Notebook: a nanobody against a sugar-binding protein from Pseudomonas

A phenylalanine stood out on the target's surface, its ring offered to the binder from a strand among small polar and aromatic neighbours. The target was a sugar-binding protein from Pseudomonas, possibly just one domain of it, and the binder was a nanobody. Every structure and every change in binding below was computed, by a structure prediction model judging the interface, and none was measured.

Target sequence: MQGRLSESINARGEQTHFRYDARGYLIESERPDGRIDRYEVDAAGQLMRYIDPAQKKLQFRYNRSGRVVERLDASG
Starting binder sequence: QVQLQESGGGLVQPGGSLRLSCAASGTTISVLYMGWYRQAPGKERELVASIYPDGSTNYAESVEGRFTISRDNVKNTLYLQMNSLKPEDTAMYYCRDDLYSSWGQGTQVTVSS

Backbone model:
Amino acid sequence: MQGRLSESINARGEQTHFRYDARGYLIESERPDGRIDRYEVDAAGQLMRYIDPAQKKLQFRYNRSGRVVERLDASG
Amino acid sequence: QVQLQESGGGLVQPGGSLRLSCAASGTTISVLYMGWYRQAPGKERELVASIYPDGSTNYAESVEGRFTISRDNVKNTLYLQMNSLKPEDTAMYYCRDDLYSSWGQGTQVTVSS
């Protein structure tokens, strides 16, 4: 039961679909209404960028211990 | 490294309430599709509730109106408020982070008189 999910189903039978890269990190989720969240993960396994369904981008920087030290919000 | 730690489970009477917590490290839950799942003995793990990055939520039909998923982005913690608990809610409850396909260790909820 651990591992990737290709979909999840809500109370109304509507599906969210998931796509993963070859490393096993999520790159995309698609909601029942077609809205898509996108993710970019670096070689160290850290989330570098999130892109919401409106194409707004949020970028992250990390310190040496792996904690987020900066968020760059494209929406302002 | 991503770690998820559930807590808040226990033994409760029918009609009672519990609040589960999932403390996350190594990930930023505010941008994730995250969820609570449960597994009763001999059954498959099932979705209970989920939350999208924009705060939209989904619930399994069996818990809708009784359970509320939420999160605290400052504490990086996911919650499940469980009200009006029934014996059928007895299960191990897990939080999940879809980005890394990560599961917590689980917290047991037992509803019995």

Residues were numbered sequentially along each chain shown, not by an antibody scheme. The phenylalanine was target Phe18. In the starting model, binder Tyr33 (CDR1) and Asp98 (CDR3) packed on it, and Tyr33 also hydrogen-bonded to target Ser8. Nearby, binder Asn58 (CDR2) met target Asn10, while binder Asp54 (CDR2) formed salt bridges with target Arg31 and Arg35. Binder Leu99 (CDR3) lay against target Leu26, Tyr39 and Leu47. The starting design was the first parent.

1. The first replacement was Leu32 to Tyr, in CDR1 of the binder. Computed binding went down, and the parent was kept. Leu32 had only grazed target Tyr39. The mutant's model was too uncertain to show what Tyr32 did instead, so the contacts did not explain the drop. A larger side chain with a polar end may simply have suited this spot less well than a compact greasy one.

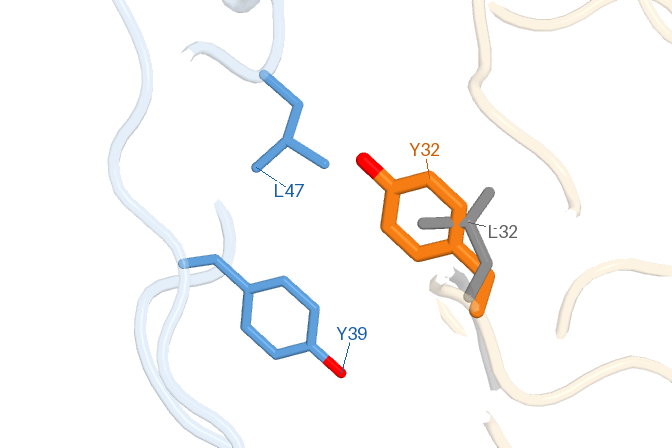
Close-up of Leu32 to Tyr, with the old side chain in gray, the new one in orange and target residues Tyr39 and Leu47 in blue. These views use one predicted model apiece and draw its polar contacts as dashes; a bond that most other predictions lack is treated as absent in the text.

2. Asp98 to Arg, in CDR3, was tried next. The mutant scored level with the parent, which stayed in place. Asp98 had packed on target Phe18. Arg98 kept that packing and added hydrogen bonds to target Ser6 and Tyr20. Elsewhere, binder Tyr37 and Arg96 both lost their packing on target Leu5, and Arg96 lost its hydrogen bond to the backbone of target Gly3. The likely reading is that gains and losses roughly cancelled.

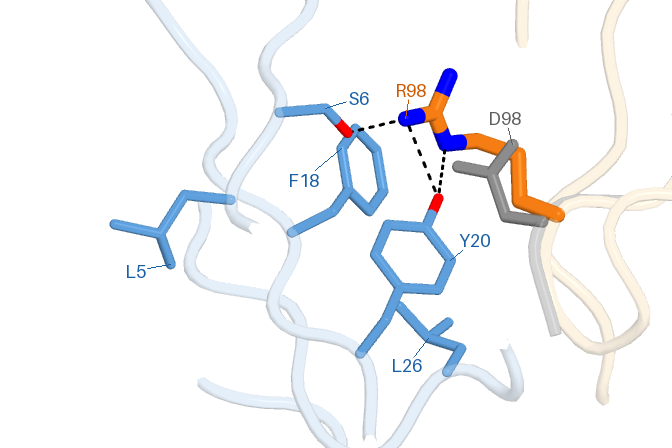
Close-up of Asp98 to Arg, with target residues Leu5, Ser6, Phe18, Tyr20 and Leu26 drawn.

3. In CDR1, the replacement was Tyr33 to Arg. By the score this mutant was inferior, and it was not carried forward. Tyr33 had given the parent both a hydrogen bond to target Ser8 and an aromatic face against target Phe18. No trustworthy placement emerged for Arg33, so its own contacts could not be read. Arginine has no ring, and losing the aromatic partner for Phe18 probably mattered.

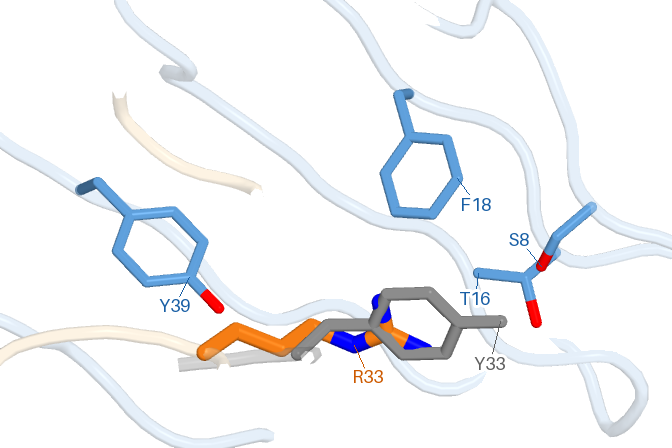
Close-up of Tyr33 to Arg, with target residues Ser8, Thr16, Phe18 and Tyr39 drawn.

4. Leu99 to Pro, in CDR3, followed. Computed binding went up by a large margin, and the mutant became the new parent. Leu99 had paired backbone to backbone with target Leu26 and packed on target Leu26, Tyr39 and Leu47. Pro99 packed on target Phe18 and Leu26, and its backbone hydrogen-bonded to target Tyr20. The whole binder shifted: its framework Leu47 now packed on target Asn10 and Ala11, and its Tyr52 exchanged a hydrogen bond to target Thr16 for one to Asn10. Tyr52 also gave up its packing on target Arg31, and binder Tyr37 its packing on target Leu5. Proline's stiff backbone may have favoured the new placement.

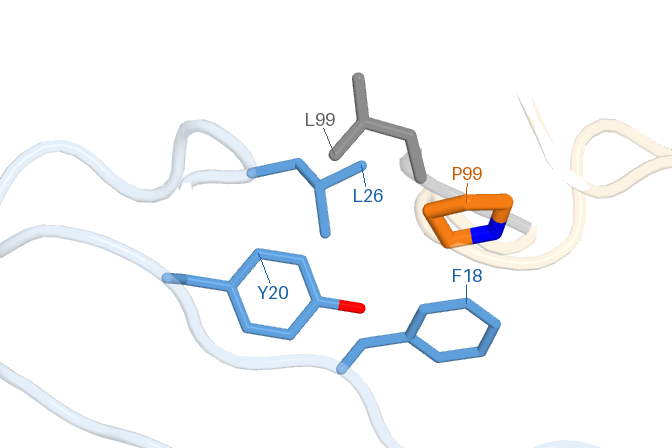
Close-up of Leu99 to Pro, with the old binder laid onto the new pose and target residues Phe18, Tyr20 and Leu26 drawn.

5. Two replacements were made together: Thr28 to Ile in CDR1 and Ser101 to Gln in CDR3. The double mutant was superior by the score and became the parent. Thr28 had packed on target Phe60 alone, whereas Ile28 reached target Leu47, Phe60 and Val68. Ser101 had made no lasting contact, and Gln101 only skimmed target Ser6. The larger greasy side chain at 28 is a plausible source of the gain, but the two changes were never separated, so neither can be credited alone.

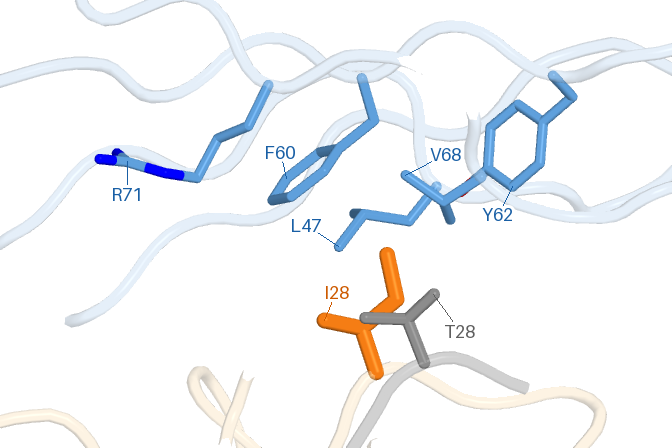
Close-up of Thr28 to Ile, with target residues Leu47, Phe60, Tyr62, Val68 and Arg71 drawn.

6. Val31 to Trp, in CDR1, was the next replacement. Computed binding fell, and the parent stayed. Val31 had packed on target Tyr39 and Tyr50, with a hydrogen bond from its backbone to Tyr39. Trp31 kept that bond and packed on target Tyr50, Leu58 and Phe60, but no longer on Tyr39. Binder Ile28 and Pro53 even gained packing, on target Tyr62 and Tyr50 respectively. The contacts therefore did not account for the loss; the sheer size of tryptophan may have carried a cost they do not show.

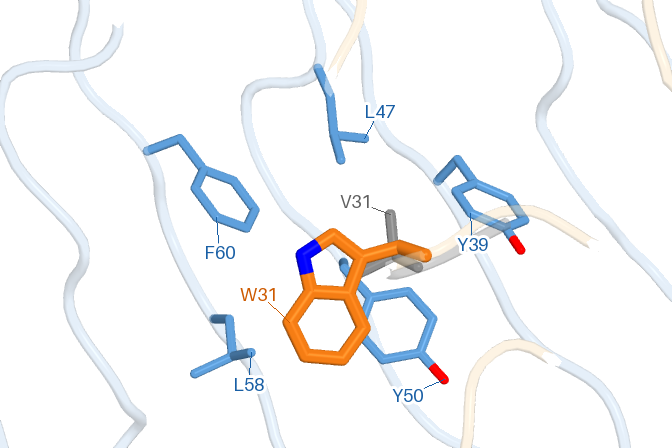
Close-up of Val31 to Trp, with target residues Tyr39, Leu47, Tyr50, Leu58 and Phe60 drawn.

7. Position 99 in CDR3 was revisited with Pro99 to Ile. The mutant was far inferior to the parent and was dropped. Pro99 had packed on target Phe18 and Leu26, with its backbone bonded to Tyr20. Ile99 instead paired backbone to backbone with target Leu26 and packed on target Leu26, Tyr39 and Leu47, the same set Leu99 had used at the start. The binder shifted again. Tyr52 regained its bond to target Thr16, and Gln101 packed on target Tyr20 and bonded to the backbone of Gly24. Against that, Val31 lost Tyr39, Tyr33 lost Ser8, and binder Leu47 lost Ala11. Without proline's stiffness, the loop probably slipped back to its earlier arrangement.

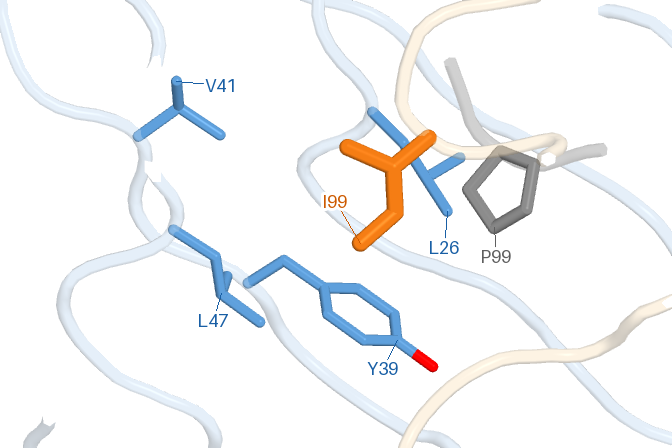
Close-up of Pro99 to Ile, with the old binder laid onto the new pose and target residues Leu26, Tyr39, Val41 and Leu47 drawn.

8. In CDR2, Asn58 was replaced: Asn58 to Trp. Computed binding went down sharply, so the parent was retained. Asn58 had packed on target Asn10 and Arg12, and its side chain had bonded to the backbone of Ala11. Trp58 packed on Asn10 and Ala11 only. Around it, binder Tyr33 traded target Ser8 for Thr16, Tyr52 lost its bond to Asn10, and binder Leu47 lost Ala11, although Pro53 gained Tyr50 and Asp98 gained Phe18. Tryptophan was probably too bulky for this spot and disturbed its neighbours.

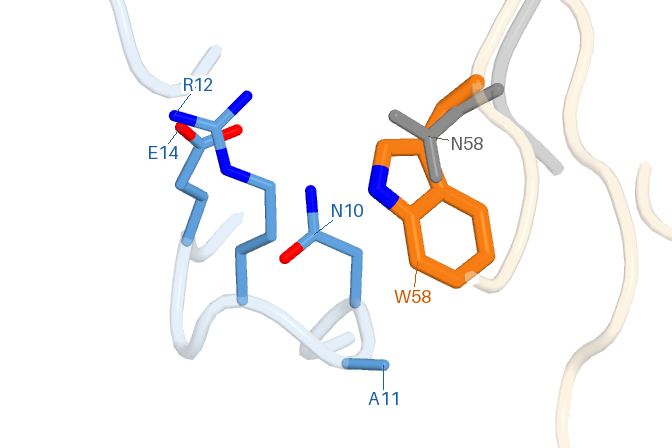
Close-up of Asn58 to Trp, with target residues Asn10, Ala11, Arg12 and Glu14 drawn.

9. Tyr100 to Ile came next, in CDR3. By the score the mutant was much inferior, and it went no further. Tyr100 had packed on target Tyr25 and Leu26, and its side chain had hydrogen-bonded to the backbone of Leu26. Ile100 held no lasting contact with the target. Isoleucine has neither a ring nor a polar group, which may be why it was a poor substitute here.

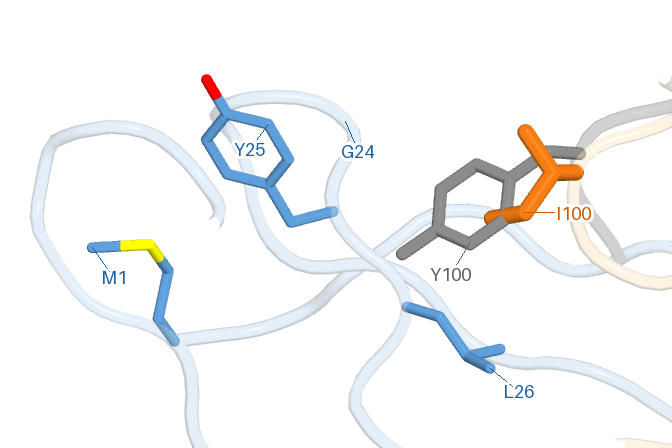
Close-up of Tyr100 to Ile, with target residues Met1, Gly24, Tyr25 and Leu26 drawn.

10. The replacement Gln101 to Arg was made in CDR3. Computed binding was essentially unchanged, and the parent was kept. Gln101 had only brushed target Ser6, while the side chain of Arg101 hydrogen-bonded to the backbone of target Glu7. That extra bond evidently counted for little in the prediction, perhaps because this long, charged side chain gained nothing else.

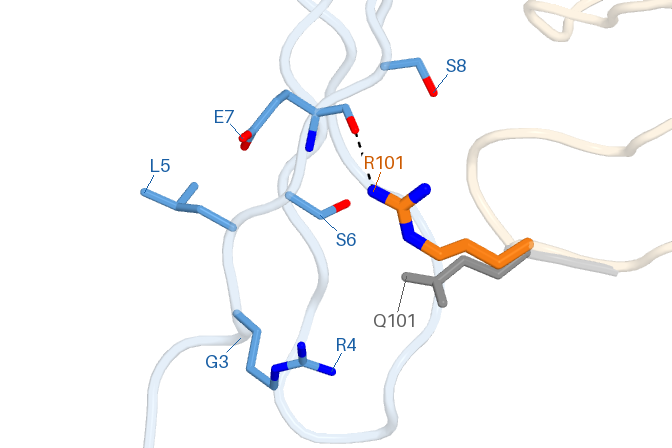
Close-up of Gln101 to Arg, with target residues Gly3, Arg4, Leu5, Ser6, Glu7 and Ser8 drawn.

11. Position 100 in CDR3 was tried again, this time as Tyr100 to His. The mutant was superior by the score and became the new parent. Tyr100 had packed on target Tyr25 and Leu26 and bonded to the backbone of Leu26. His100 made only slight contact with target Tyr20 and Leu26, while binder Asp98 gained packing on target Phe18. So few direct contacts do not explain a gain. Histidine is smaller than tyrosine yet still aromatic and polar, which may have suited the loop.

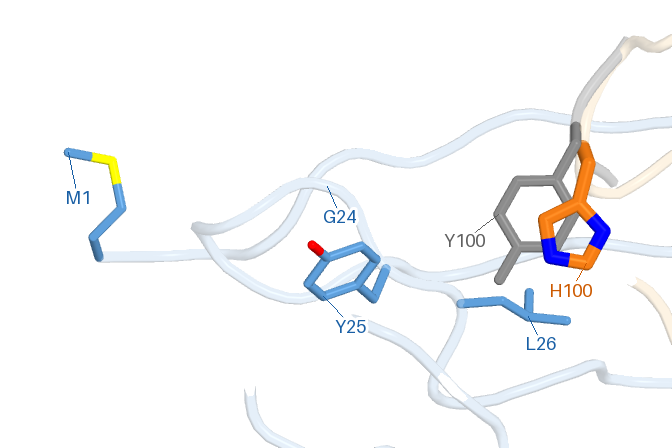
Close-up of Tyr100 to His, with target residues Met1, Gly24, Tyr25 and Leu26 drawn.

12. Ile29 to Val, in CDR1, was a small trim. The score did not separate mutant from parent, and the parent stayed. Neither Ile29 nor Val29 made lasting contact with the target. Two similar greasy side chains away from the interface would be expected to behave alike.

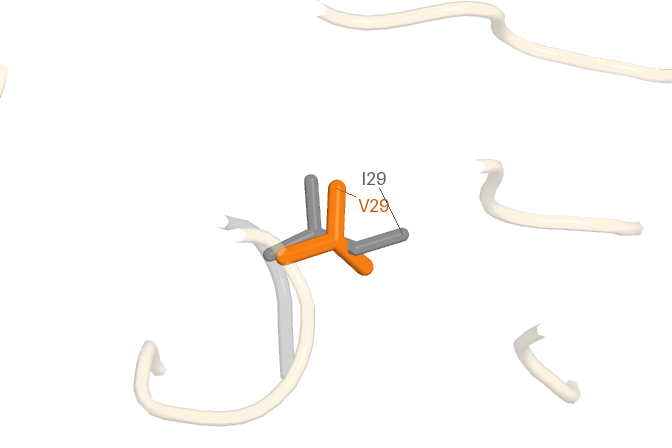
Close-up of Ile29 to Val, with no target residue close enough to be drawn.

13. CDR2 position 58 was changed once more, by Asn58 to Val. Mutant and parent came out about equal, and the replacement was not adopted. Asn58 had packed on target Asn10 and Arg12 and bonded through its side chain to the backbone of Ala11. Val58 could not make that bond, but packed on all three residues. Its modest size probably let packing make up for the lost polarity.

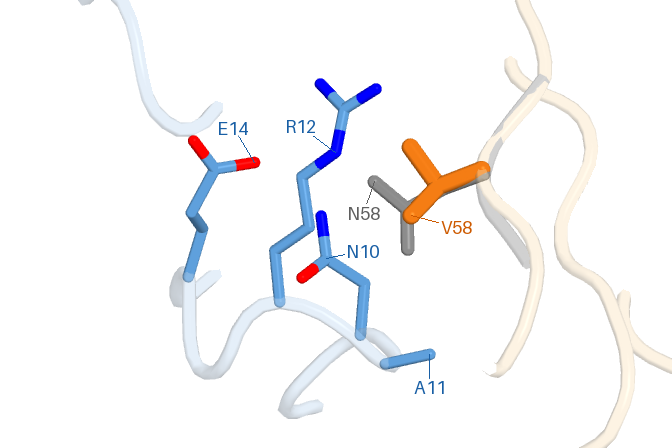
Close-up of Asn58 to Val, with target residues Asn10, Ala11, Arg12 and Glu14 drawn.

14. In CDR3, Asp98 to Leu was the replacement. Computed binding dropped heavily, and the parent was retained. Asp98 had hydrogen-bonded to target Ser8 and packed on Ser8 and Phe18. Leu98 packed on target Phe18 and Leu26, and the binder shifted. Val31 exchanged target Tyr39 for Phe60, Leu32 also lost Tyr39, and Ile28 lost target Leu47. New hydrogen bonds, from the Tyr33 backbone to Tyr39 and from Tyr52 to Thr16, did not compensate. Leucine's side chain cannot hydrogen-bond, a likely handicap beside Ser8.

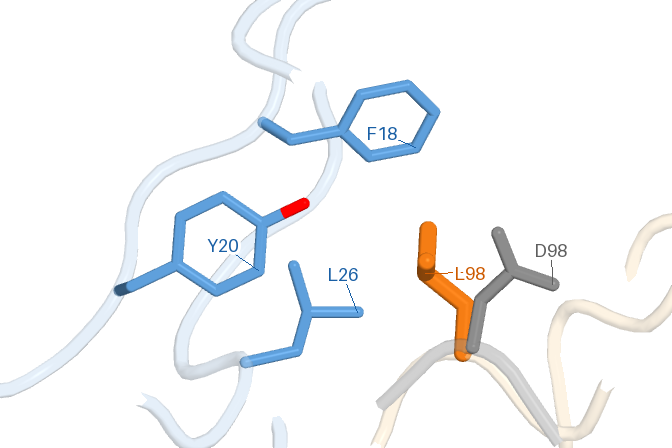
Close-up of Asp98 to Leu, with the old binder laid onto the new pose and target residues Phe18, Tyr20 and Leu26 drawn.

15. Ile28 to Asp in CDR1 and Pro99 to Ser in CDR3 were made together. The double mutant was far inferior, and the parent stood. Ile28 had packed on target Leu47, Phe60 and Val68. Asp28 formed a salt bridge with target Arg67, packed on Arg67 and Val68, and bonded to the backbone of Val68. Pro99 had packed on Phe18 and Leu26 with a backbone bond to Tyr20; Ser99 kept only a backbone pairing with Leu26. The binder settled in a different pose. Losing the greasy side chain and losing the stiff proline could each have contributed, and this trial cannot divide the blame.

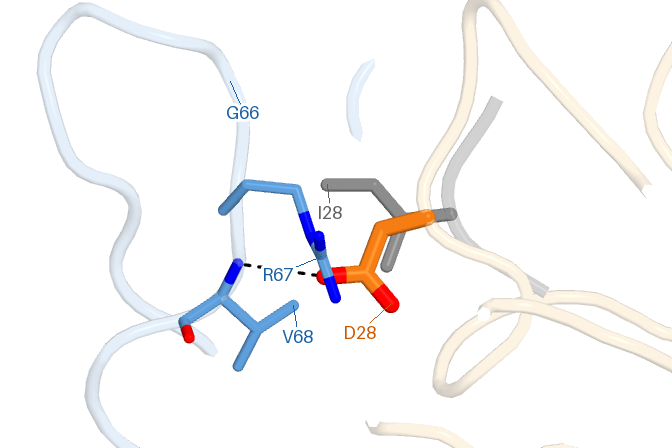
Close-up of Ile28 to Asp, with the old binder laid onto the new pose and target residues Gly66, Arg67 and Val68 drawn.

16. The last replacement was Pro53 to Ile, in CDR2. The mutant was far inferior by the score and was set aside. Pro53 had packed on target Asp37. The model gave no dependable position for Ile53, so the contacts cannot say what went wrong. Isoleucine is similarly greasy but more flexible, so proline's rigidity may have been what counted.

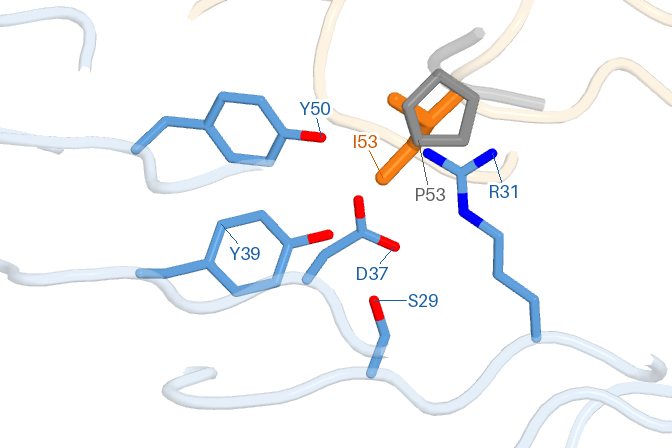
Close-up of Pro53 to Ile, with target residues Ser29, Arg31, Asp37, Tyr39 and Tyr50 drawn.

The best design overall was the mutant from trial 11, carrying Ile28, Pro99, His100 and Gln101. Its computed binding was far above that of the starting design, and its predicted interface was confident.

Final binder sequence: QVQLQESGGGLVQPGGSLRLSCAASGTIISVLYMGWYRQAPGKERELVASIYPDGSTNYAESVEGRFTISRDNVKNTLYLQMNSLKPEDTAMYYCRDDPHQSWGQGTQVTVSS

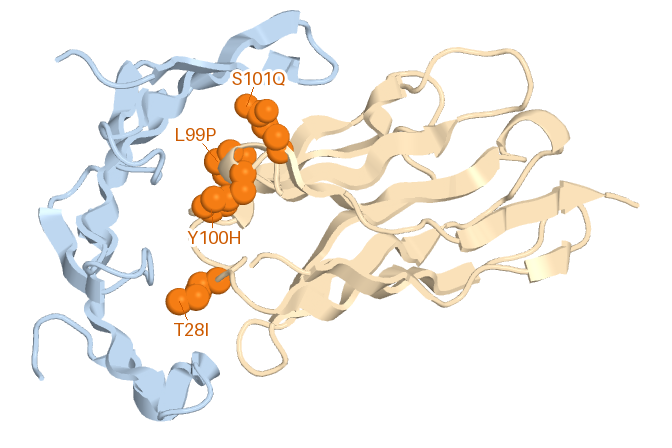
The whole final complex, with the target in pale blue, the binder in pale orange and the side chains that differ from the start as orange spheres.

What the predictions favored at this site was a compact, well-shaped surface. Position 99 mattered most clearly: proline was strongly preferred to leucine and isoleucine, and serine also did badly, though alongside a second change. At 98, a side chain able to hydrogen-bond near target Ser6, Ser8 and Tyr20 was favored; aspartate served in the final pose, arginine was tolerated in the starting one, and leucine was not. Position 33 favored tyrosine, set against Phe18, over arginine.

Around target Leu47, Phe60 and Val68, a greasy side chain at 28 looked favorable, though both tests there came with a second change. Position 100 favored histidine over tyrosine, and tyrosine over isoleucine, for reasons the contacts left unclear. Position 58, beside target Asn10 to Arg12, accepted asparagine or valine but not tryptophan. Valine at 31, leucine at 32 and proline at 53 were each preferred to the one alternative tried. Positions 29 and 101 appeared forgiving. Asp54, in a salt bridge with target Arg31 in the final model, was never varied, so its worth is untested.

The predictions advised against bulky tryptophan at 31 or 58, flexible replacements for the prolines at 53 and 99, and judging a mutant by its number of contacts alone.